A phenylalanine juts from a helix of the periplasmic mercury ion-binding protein of Psychromonas, just past a short stretch holding a pair of cysteines. That aromatic ring marks the site addressed here by a 91-residue minibinder. All structures and outcomes below are computed, so a variant's standing reflects how its interface is predicted to perform, with no affinity measured.

Target: MKKIFIILSLLMMANISLAAEQTVSLNVPTMTCPVCPFTVEKALKGVDGVISADVSFVGKMAKVTFDDQKITAAALTAATKNAGYPSTLKN

Starting binder: SDLEKLVRNGEALTDYIENGASPKDALKGIREFHSNARDVIAEAEAEIAKGELSEKEVKRDKRLMKKLKRLMKKHAKYEDVLAPIVAAANS

Structure prediction before any mutation:
């Protein structure tokens, strides 16, 4: 009786939710300076749930990997907009 | 590292200004660089103060911070010339 309850409790605690990673691309057309990508990258990486951000000055684009259990793509576009770099989700 | 990335961005900004960047885009880049450099230098100094970095890492980071400070001084001279030009264009 007690051992079965402890085993059931341990099984409940062992339900580790796997991180669901999603990768999206953002168009960031206002990156008109060579330092602009640094600001965009810092803004994206500052969002809790972002795993990585790869920002291209030439492509005017950011490729972002994030935990979709924590945030949505809307949080990413809000972060770049608040940093002065409005972005849109690439189709 | 952030230090290495920002040094590269700052060097690219120097080339950008010197090869005929518009005054508005150049000034934007300089202000972005100064803001990011202050933040990255402060972060690097705090990390060094923790005492958890190797001697090699400390030496590298100090060298990169010195280079950032040198770039900031160089760009500040360009800003002194560019800021009045941009202000006049906006009036």
């Amino acid at each position: 009786m007690k051992k079965i309850f402890i085993i059931l409790s341990l099984l409940m605690m062992a339900n580790i939710s796997l991180a669901a990673e999603q990768t999206v691309s953002l168009n960031v057309p206002t990156m008109t300076c060579p330092v602009c990508p640094f600001t965009v990258e810092k803004a994206l990486k500052g969002v809790d749930g972002v795993i990585s951000a790869d920002v291209s000055f030439v492509g005017k684009m950011a490729k972002v990997t994030f935990d979709d259990q924590k945030i949505t793509a809307a949080a990413l576009t809000a972060a770049t907009k608040n940093a002065g770099y409005p972005s849109t989700l690439k189709n | 590292s952030d230090l290495e990335k920002l040094v590269r961005n700052g060097e690219a900004l120097t080339d950008y200004i010197e090869n005929g960047a518009s005054p508005k885009d150049a000034l934007k880049g300089i202000r972005e660089f100064h803001s990011n450099a202050r933040d990255v230098i402060a972060e690097a100094e705090a990390e060094i103060a923790k005492g958890e970095l190797s001697e090699k890492e400390v030496k590298r980071d100090k060298r990169l911070m010195k280079k950032l400070k040198r770039l900031m001084k160089k760009h500040a001279k360009y800003e002194d010339v560019l800021a009045p030009i941009v202000a006049a264009a906006n009036s």

The phenylalanine is the target's F38. To one side of it lie V35, the cysteines C33 and C36, P34 and the polar T30, T32, T39 and Y85. To the other lie the charged E41, K42 and K45. The binder meets this surface with its first two helices. Each variant is made from, and compared with, the best design so far, called the reference.

The first variant is D25→E/E32→K, both in the binder's second helix. D25 hydrogen bonds to the target's T32, while E32 lies against V35 and hydrogen bonds to T39 and Y85. The pair ranks far lower, and no reliable bound arrangement emerges. Lysine cannot accept hydrogen bonds as a carboxylate does, which may matter, though the longer side chain at 25 could share the blame.

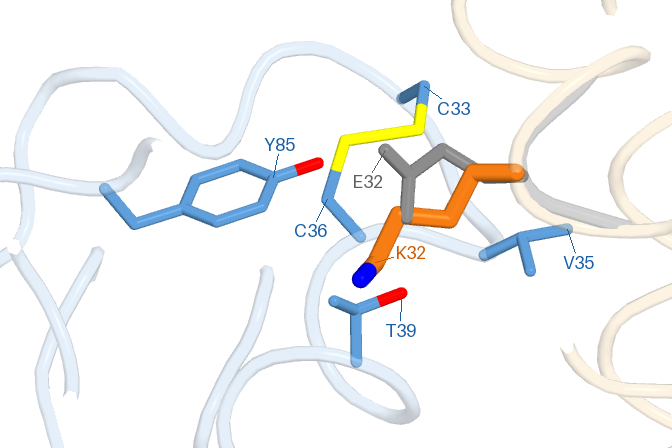
E32→K, with the variant laid onto the earlier design's pose near target C33, V35, C36, T39 and Y85; old side chains are gray, new ones orange and target residues blue. These views use one predicted model apiece and draw its polar contacts as dashes; the text goes by what most predictions agree on, which may be fewer bonds.

D2→I changes the start of the first helix, where the aspartate touches the target's F38 and forms a salt bridge with K42. The mutation is computed to be unfavorable. Isoleucine still reaches F38, and the binder's D39 pairs with K42 instead, but this modest hydrophobe apparently does not repay the loss of the original bridge.

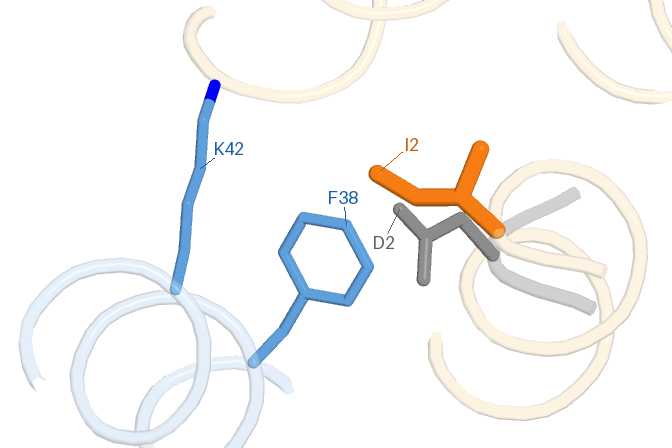
D2→I beside target F38 and K42.

One turn along, L6→V shortens a leucine that rests on the target's F38. This variant ranks far lower, and the model cannot place it on the target with confidence. Valine has less reach and suits a helix less well, and either could weaken the packing around the ring.

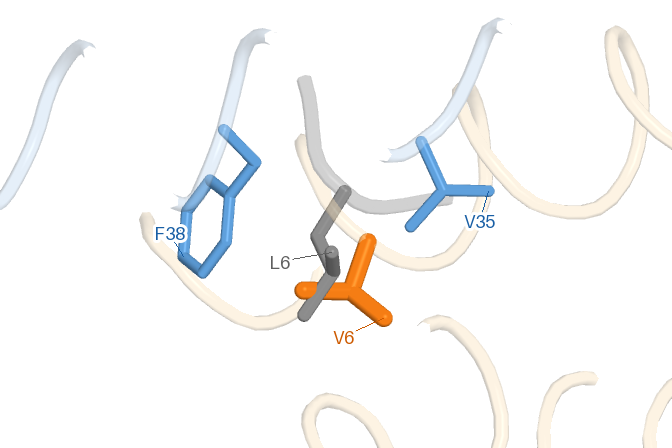
L6→V with target V35 and F38.

Y16→N/E32→L alters both helices. The binder's Y16 covers the target's P34 and hydrogen bonds to the backbone of T32, and E32 holds T39 and Y85. The result ranks lower. N16 keeps only the P34 contact, and L32 touches V35 and C36 but cannot bond to the hydroxyls. The binder's A12 gains contact with P34, while its E43 loses a salt bridge to K42. Either mutation could be responsible.

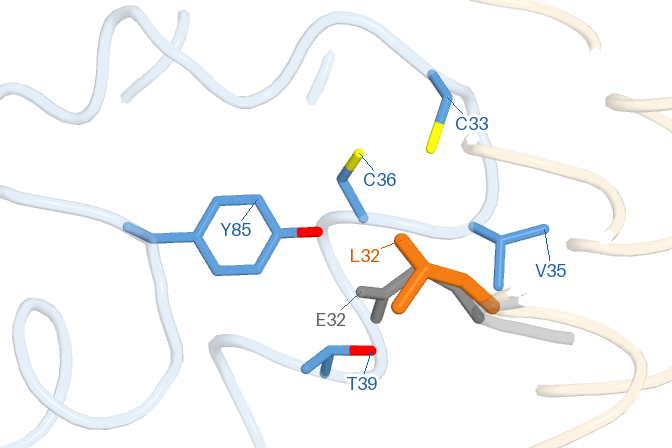
E32→L among target C33, V35, C36, T39 and Y85.

E32→N changes only the glutamate that spans the target's V35, T39 and Y85. The prediction is strongly unfavorable, with no trustworthy pose. Asparagine is polar but shorter and neutral, so the position seems to need glutamate's reach, its charge or both.

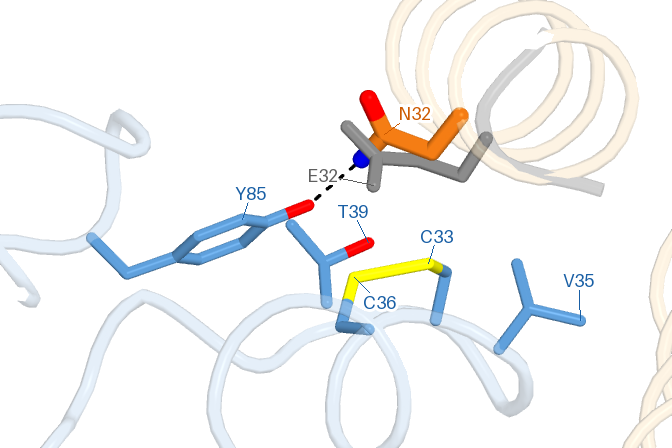
E32→N facing target C33, V35, C36, T39 and Y85.

In the first helix, N9→A removes an amide that touches the target's V35 and hydrogen bonds to the backbone of P34. The variant ranks higher and becomes the reference. Alanine keeps the V35 contact without the bond. A small, helix-friendly methyl group probably suits this nonpolar spot better than an amide that must shed water to enter it.

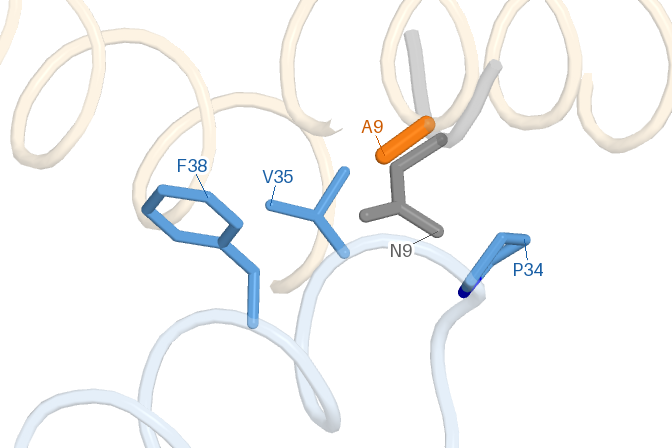
N9→A near target P34, V35 and F38.

Y16→W enlarges the binder ring that sits on the target's P34 and bonds to the T32 backbone. The ranking is essentially unchanged, so tyrosine stays. Tryptophan gives up the hydrogen bond and lies across C33 and P34, while the binder's K28 loses touch with C36. The gains and losses may simply cancel.

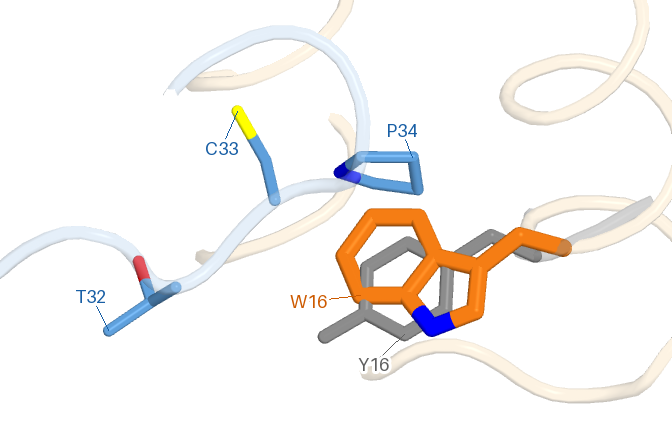
Y16→W with target T32, C33 and P34.

D2→W again replaces the aspartate that contacts the target's F38 and pairs with K42. It is computed to be favorable and is carried forward. The indole spreads over F38, E41, K42 and K45. Long charged side chains have nonpolar stems, and a broad ring can likely use that surface, whereas isoleucine reached only F38.

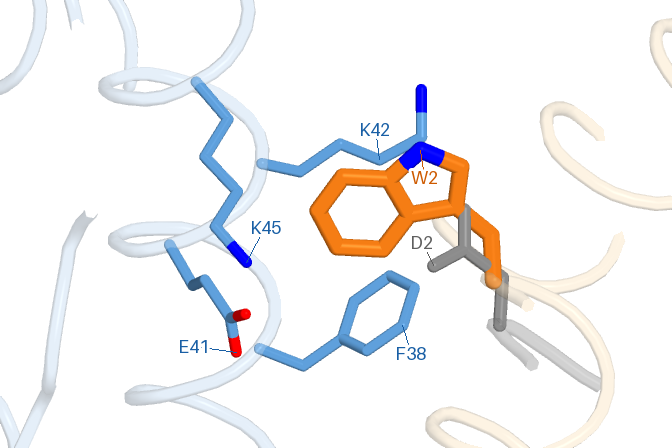
D2→W alongside target F38, E41, K42 and K45.

S22→D/I41→L changes a binder loop residue and one in the second helix, neither in steady contact with the target. The variant ranks level with the reference and is not kept. Both new side chains stay off the interface, and an added contact between the binder's D25 and the target's T32 makes no evident difference.

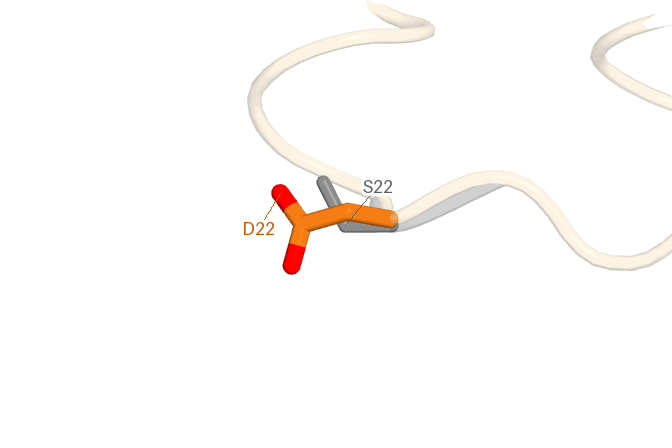
S22→D, with no target residue close enough to be drawn.

L6→V now comes in a binder carrying W2 and A9, with the leucine still against the target's F38. It ranks lower. This time the pose holds and valine touches F38, while the binder's L13 picks up P34 and its K28 loses C36. Both backgrounds favor leucine, suggesting that the quality of the fit matters beyond merely reaching the ring.

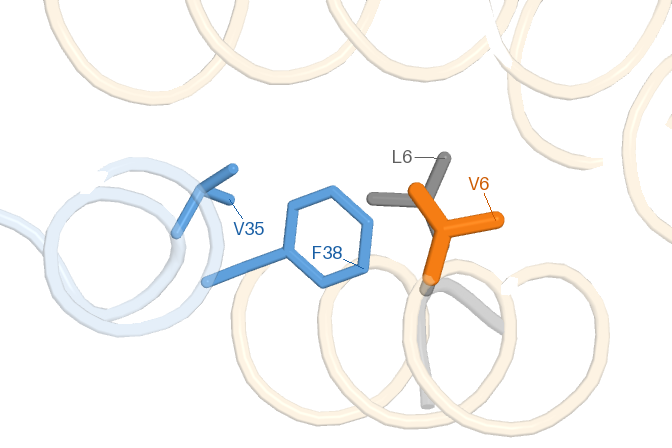
L6→V in the updated binder, with target V35 and F38.

Y16→F/S22→D takes the hydroxyl off the ring that covers the target's P34 and bonds to T32, and changes the loop serine that has no steady target contact. Together they rank higher, and both enter the reference. F16 lies on C33 and P34, while D22 stays clear of the target. A purely nonpolar ring plausibly suits this patch, and S22→D made no difference alongside I41→L. Still, neither mutation is tested alone, so the credit belongs to the pair.

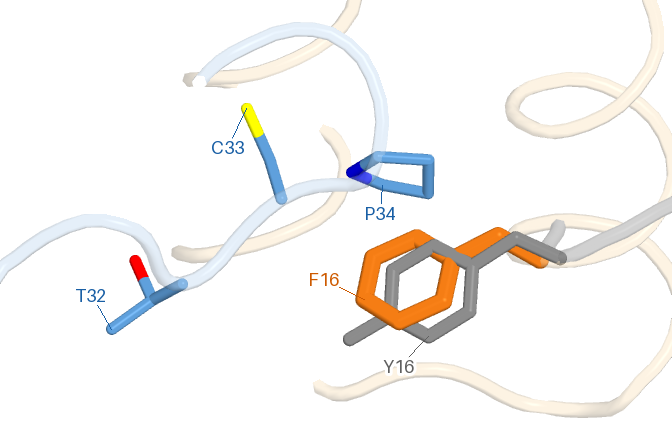
Y16→F next to target T32, C33 and P34.

W2→I/E43→P replaces the tryptophan lying over the target's F38, E41, K42 and K45, along with a second-helix glutamate that pairs with K42. The combination is computed to be unfavorable. I2 touches only F38, P43 has no lasting contact, and the binder's V40 leaves F38, although its N36 and D39 now engage K42. Lost ring surface, the lost bridge and proline's tendency to disrupt helices could all contribute.

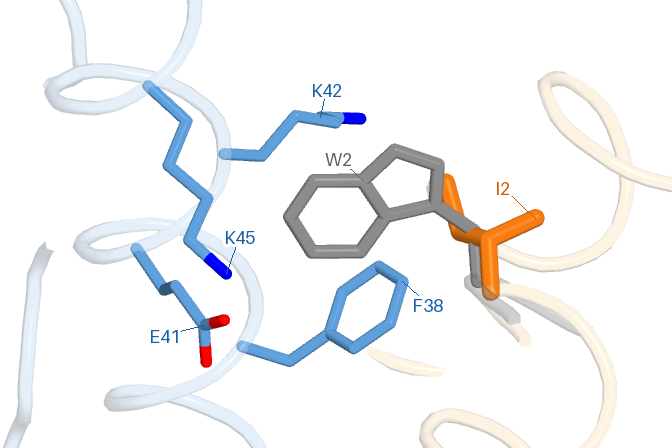
W2→I with target F38, E41, K42 and K45.

L6→Y/F33→G swaps two binder hydrophobes, L6 on the target's F38 and F33 on its V35. This design ranks far lower. Y6 still meets F38, but G33 hardly grazes V35, and W2 loses F38, E41 and K42. New contacts from the binder's A9 to F38 and D39 to K42 do not make up for it. Tyrosine may crowd out the tryptophan, and glycine may leave a cavity and loosen the helix; their effects cannot be separated.

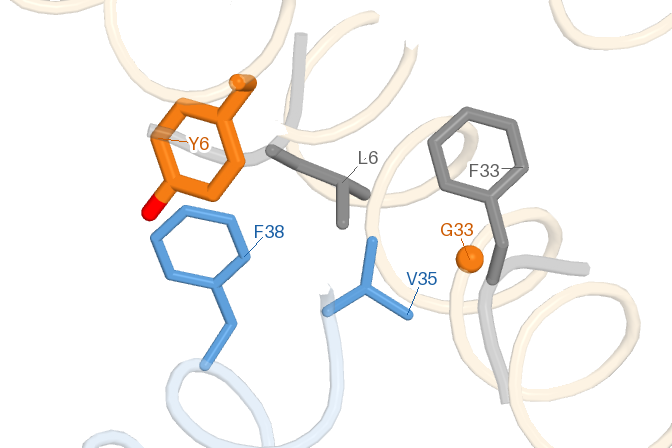
L6→Y/F33→G around target V35 and F38.

N36→D puts a charge on a second-helix residue that touches the target's F38 and hydrogen bonds to T39. The computed effect is neutral, and the reference stands. Aspartate preserves both interactions, probably because it has a similar shape and can also accept a hydrogen bond. Elsewhere, the binder's V40 gains K42 and its E32 loses the bond to T39.

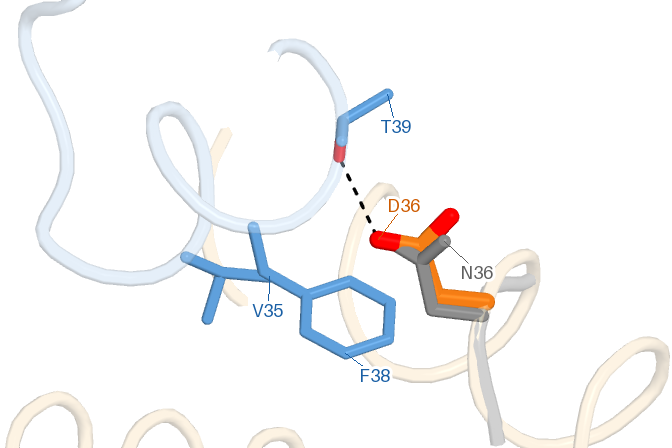
N36→D near target V35, F38 and T39.

A9→W places a large ring where the binder's alanine touches the target's V35. It ranks lower. Tryptophan reaches P34, V35, P37 and F38, and the binder's L13 gains P34, but its F16 slips off C33. The bulk may wedge the helix out of its preferred position, a reminder that more contacts need not mean a better fit.

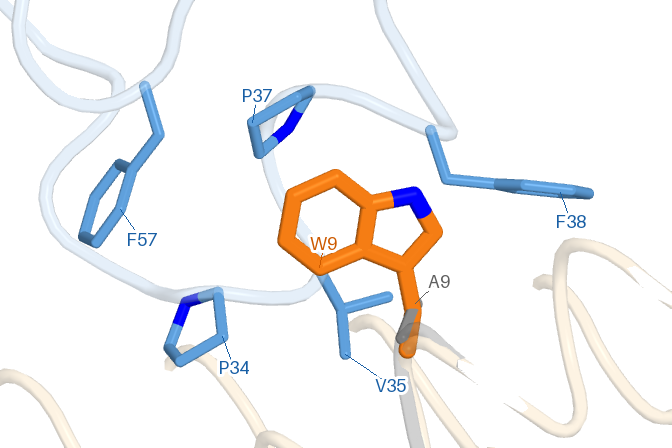
A9→W among target P34, V35, P37, F38 and F57.

G29→D adds a side chain where the binder's second helix only brushes the target's C33 and V35. The change is computed to be unfavorable. Aspartate presses on both and hydrogen bonds to the V35 backbone. The binder's neighboring K28 gains a hydrogen bond to Y85, but loses its bond to the T30 backbone and its packing against C36 and Y85. Displacing that lysine and partly burying a charge are both plausible costs.

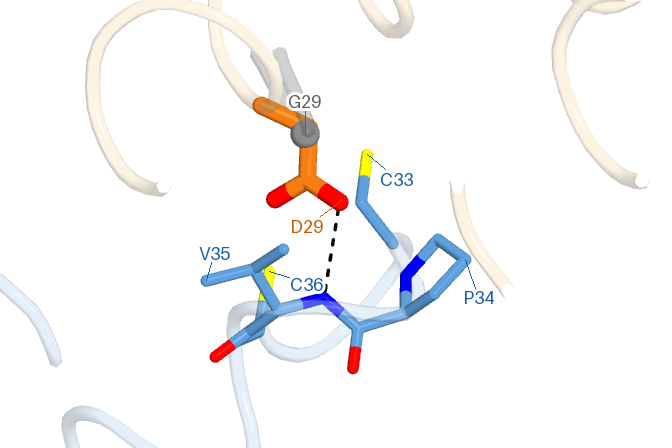
G29→D with target C33, P34, V35 and C36.

N36→L makes a hydrophobe of the asparagine that touches the target's F38 and bonds to T39. The variant ranks lower. Leucine keeps F38 but cannot make the hydrogen bond, and the binder's K28 loses C36. Since aspartate was tolerated here, a polar partner for T39 appears to be the useful feature.

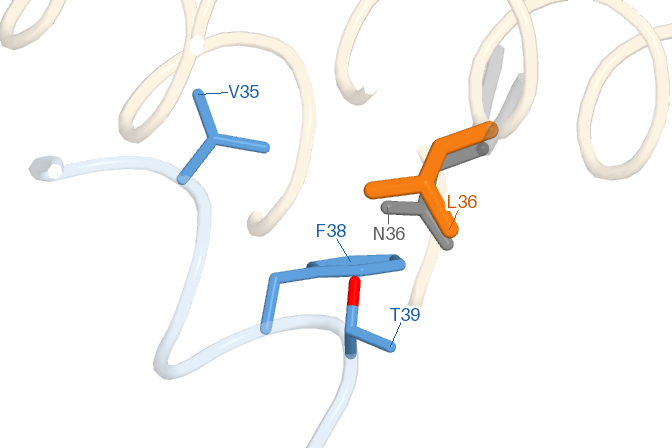
N36→L beside target V35, F38 and T39.

The best design overall carries D2→W/N9→A/Y16→F/S22→D. It ranks far higher than the start, and its interface is predicted with confidence.

Final binder: SWLEKLVRAGEALTDFIENGADPKDALKGIREFHSNARDVIAEAEAEIAKGELSEKEVKRDKRLMKKLKRLMKKHAKYEDVLAPIVAAANS

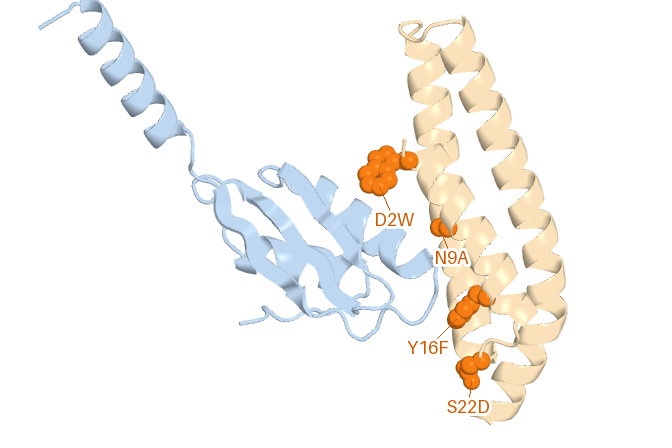
The whole final complex, with the target pale blue, the binder pale orange and side chains that differ from the start shown as orange spheres.

For this target, the predictions favor well-fitted nonpolar packing around F38 and V35. That means a broad aromatic at binder position 2, covering F38 and the stems of E41, K42 and K45, with leucine at 6 and a small alanine at 9. An aromatic at 16 covers C33 and P34, and the best design uses phenylalanine there together with D22. The binder's L13 and F33 on V35, and V40 on F38, complete the packing, though none is tested alone.

The polar edge favors glutamate at binder position 32 for the target's T39 and Y85, and asparagine or aspartate at 36 for T39. The best design also retains the binder's D25 on T32, K28 on the T30 backbone, and salt bridges from K5 to E41 and E43 to K42. The predictions argue against isoleucine at 2, valine at 6, a bulky ring at 9, an acid in place of glycine at 29, and side chains at 32 or 36 that give up the bonds to the target's hydroxyls.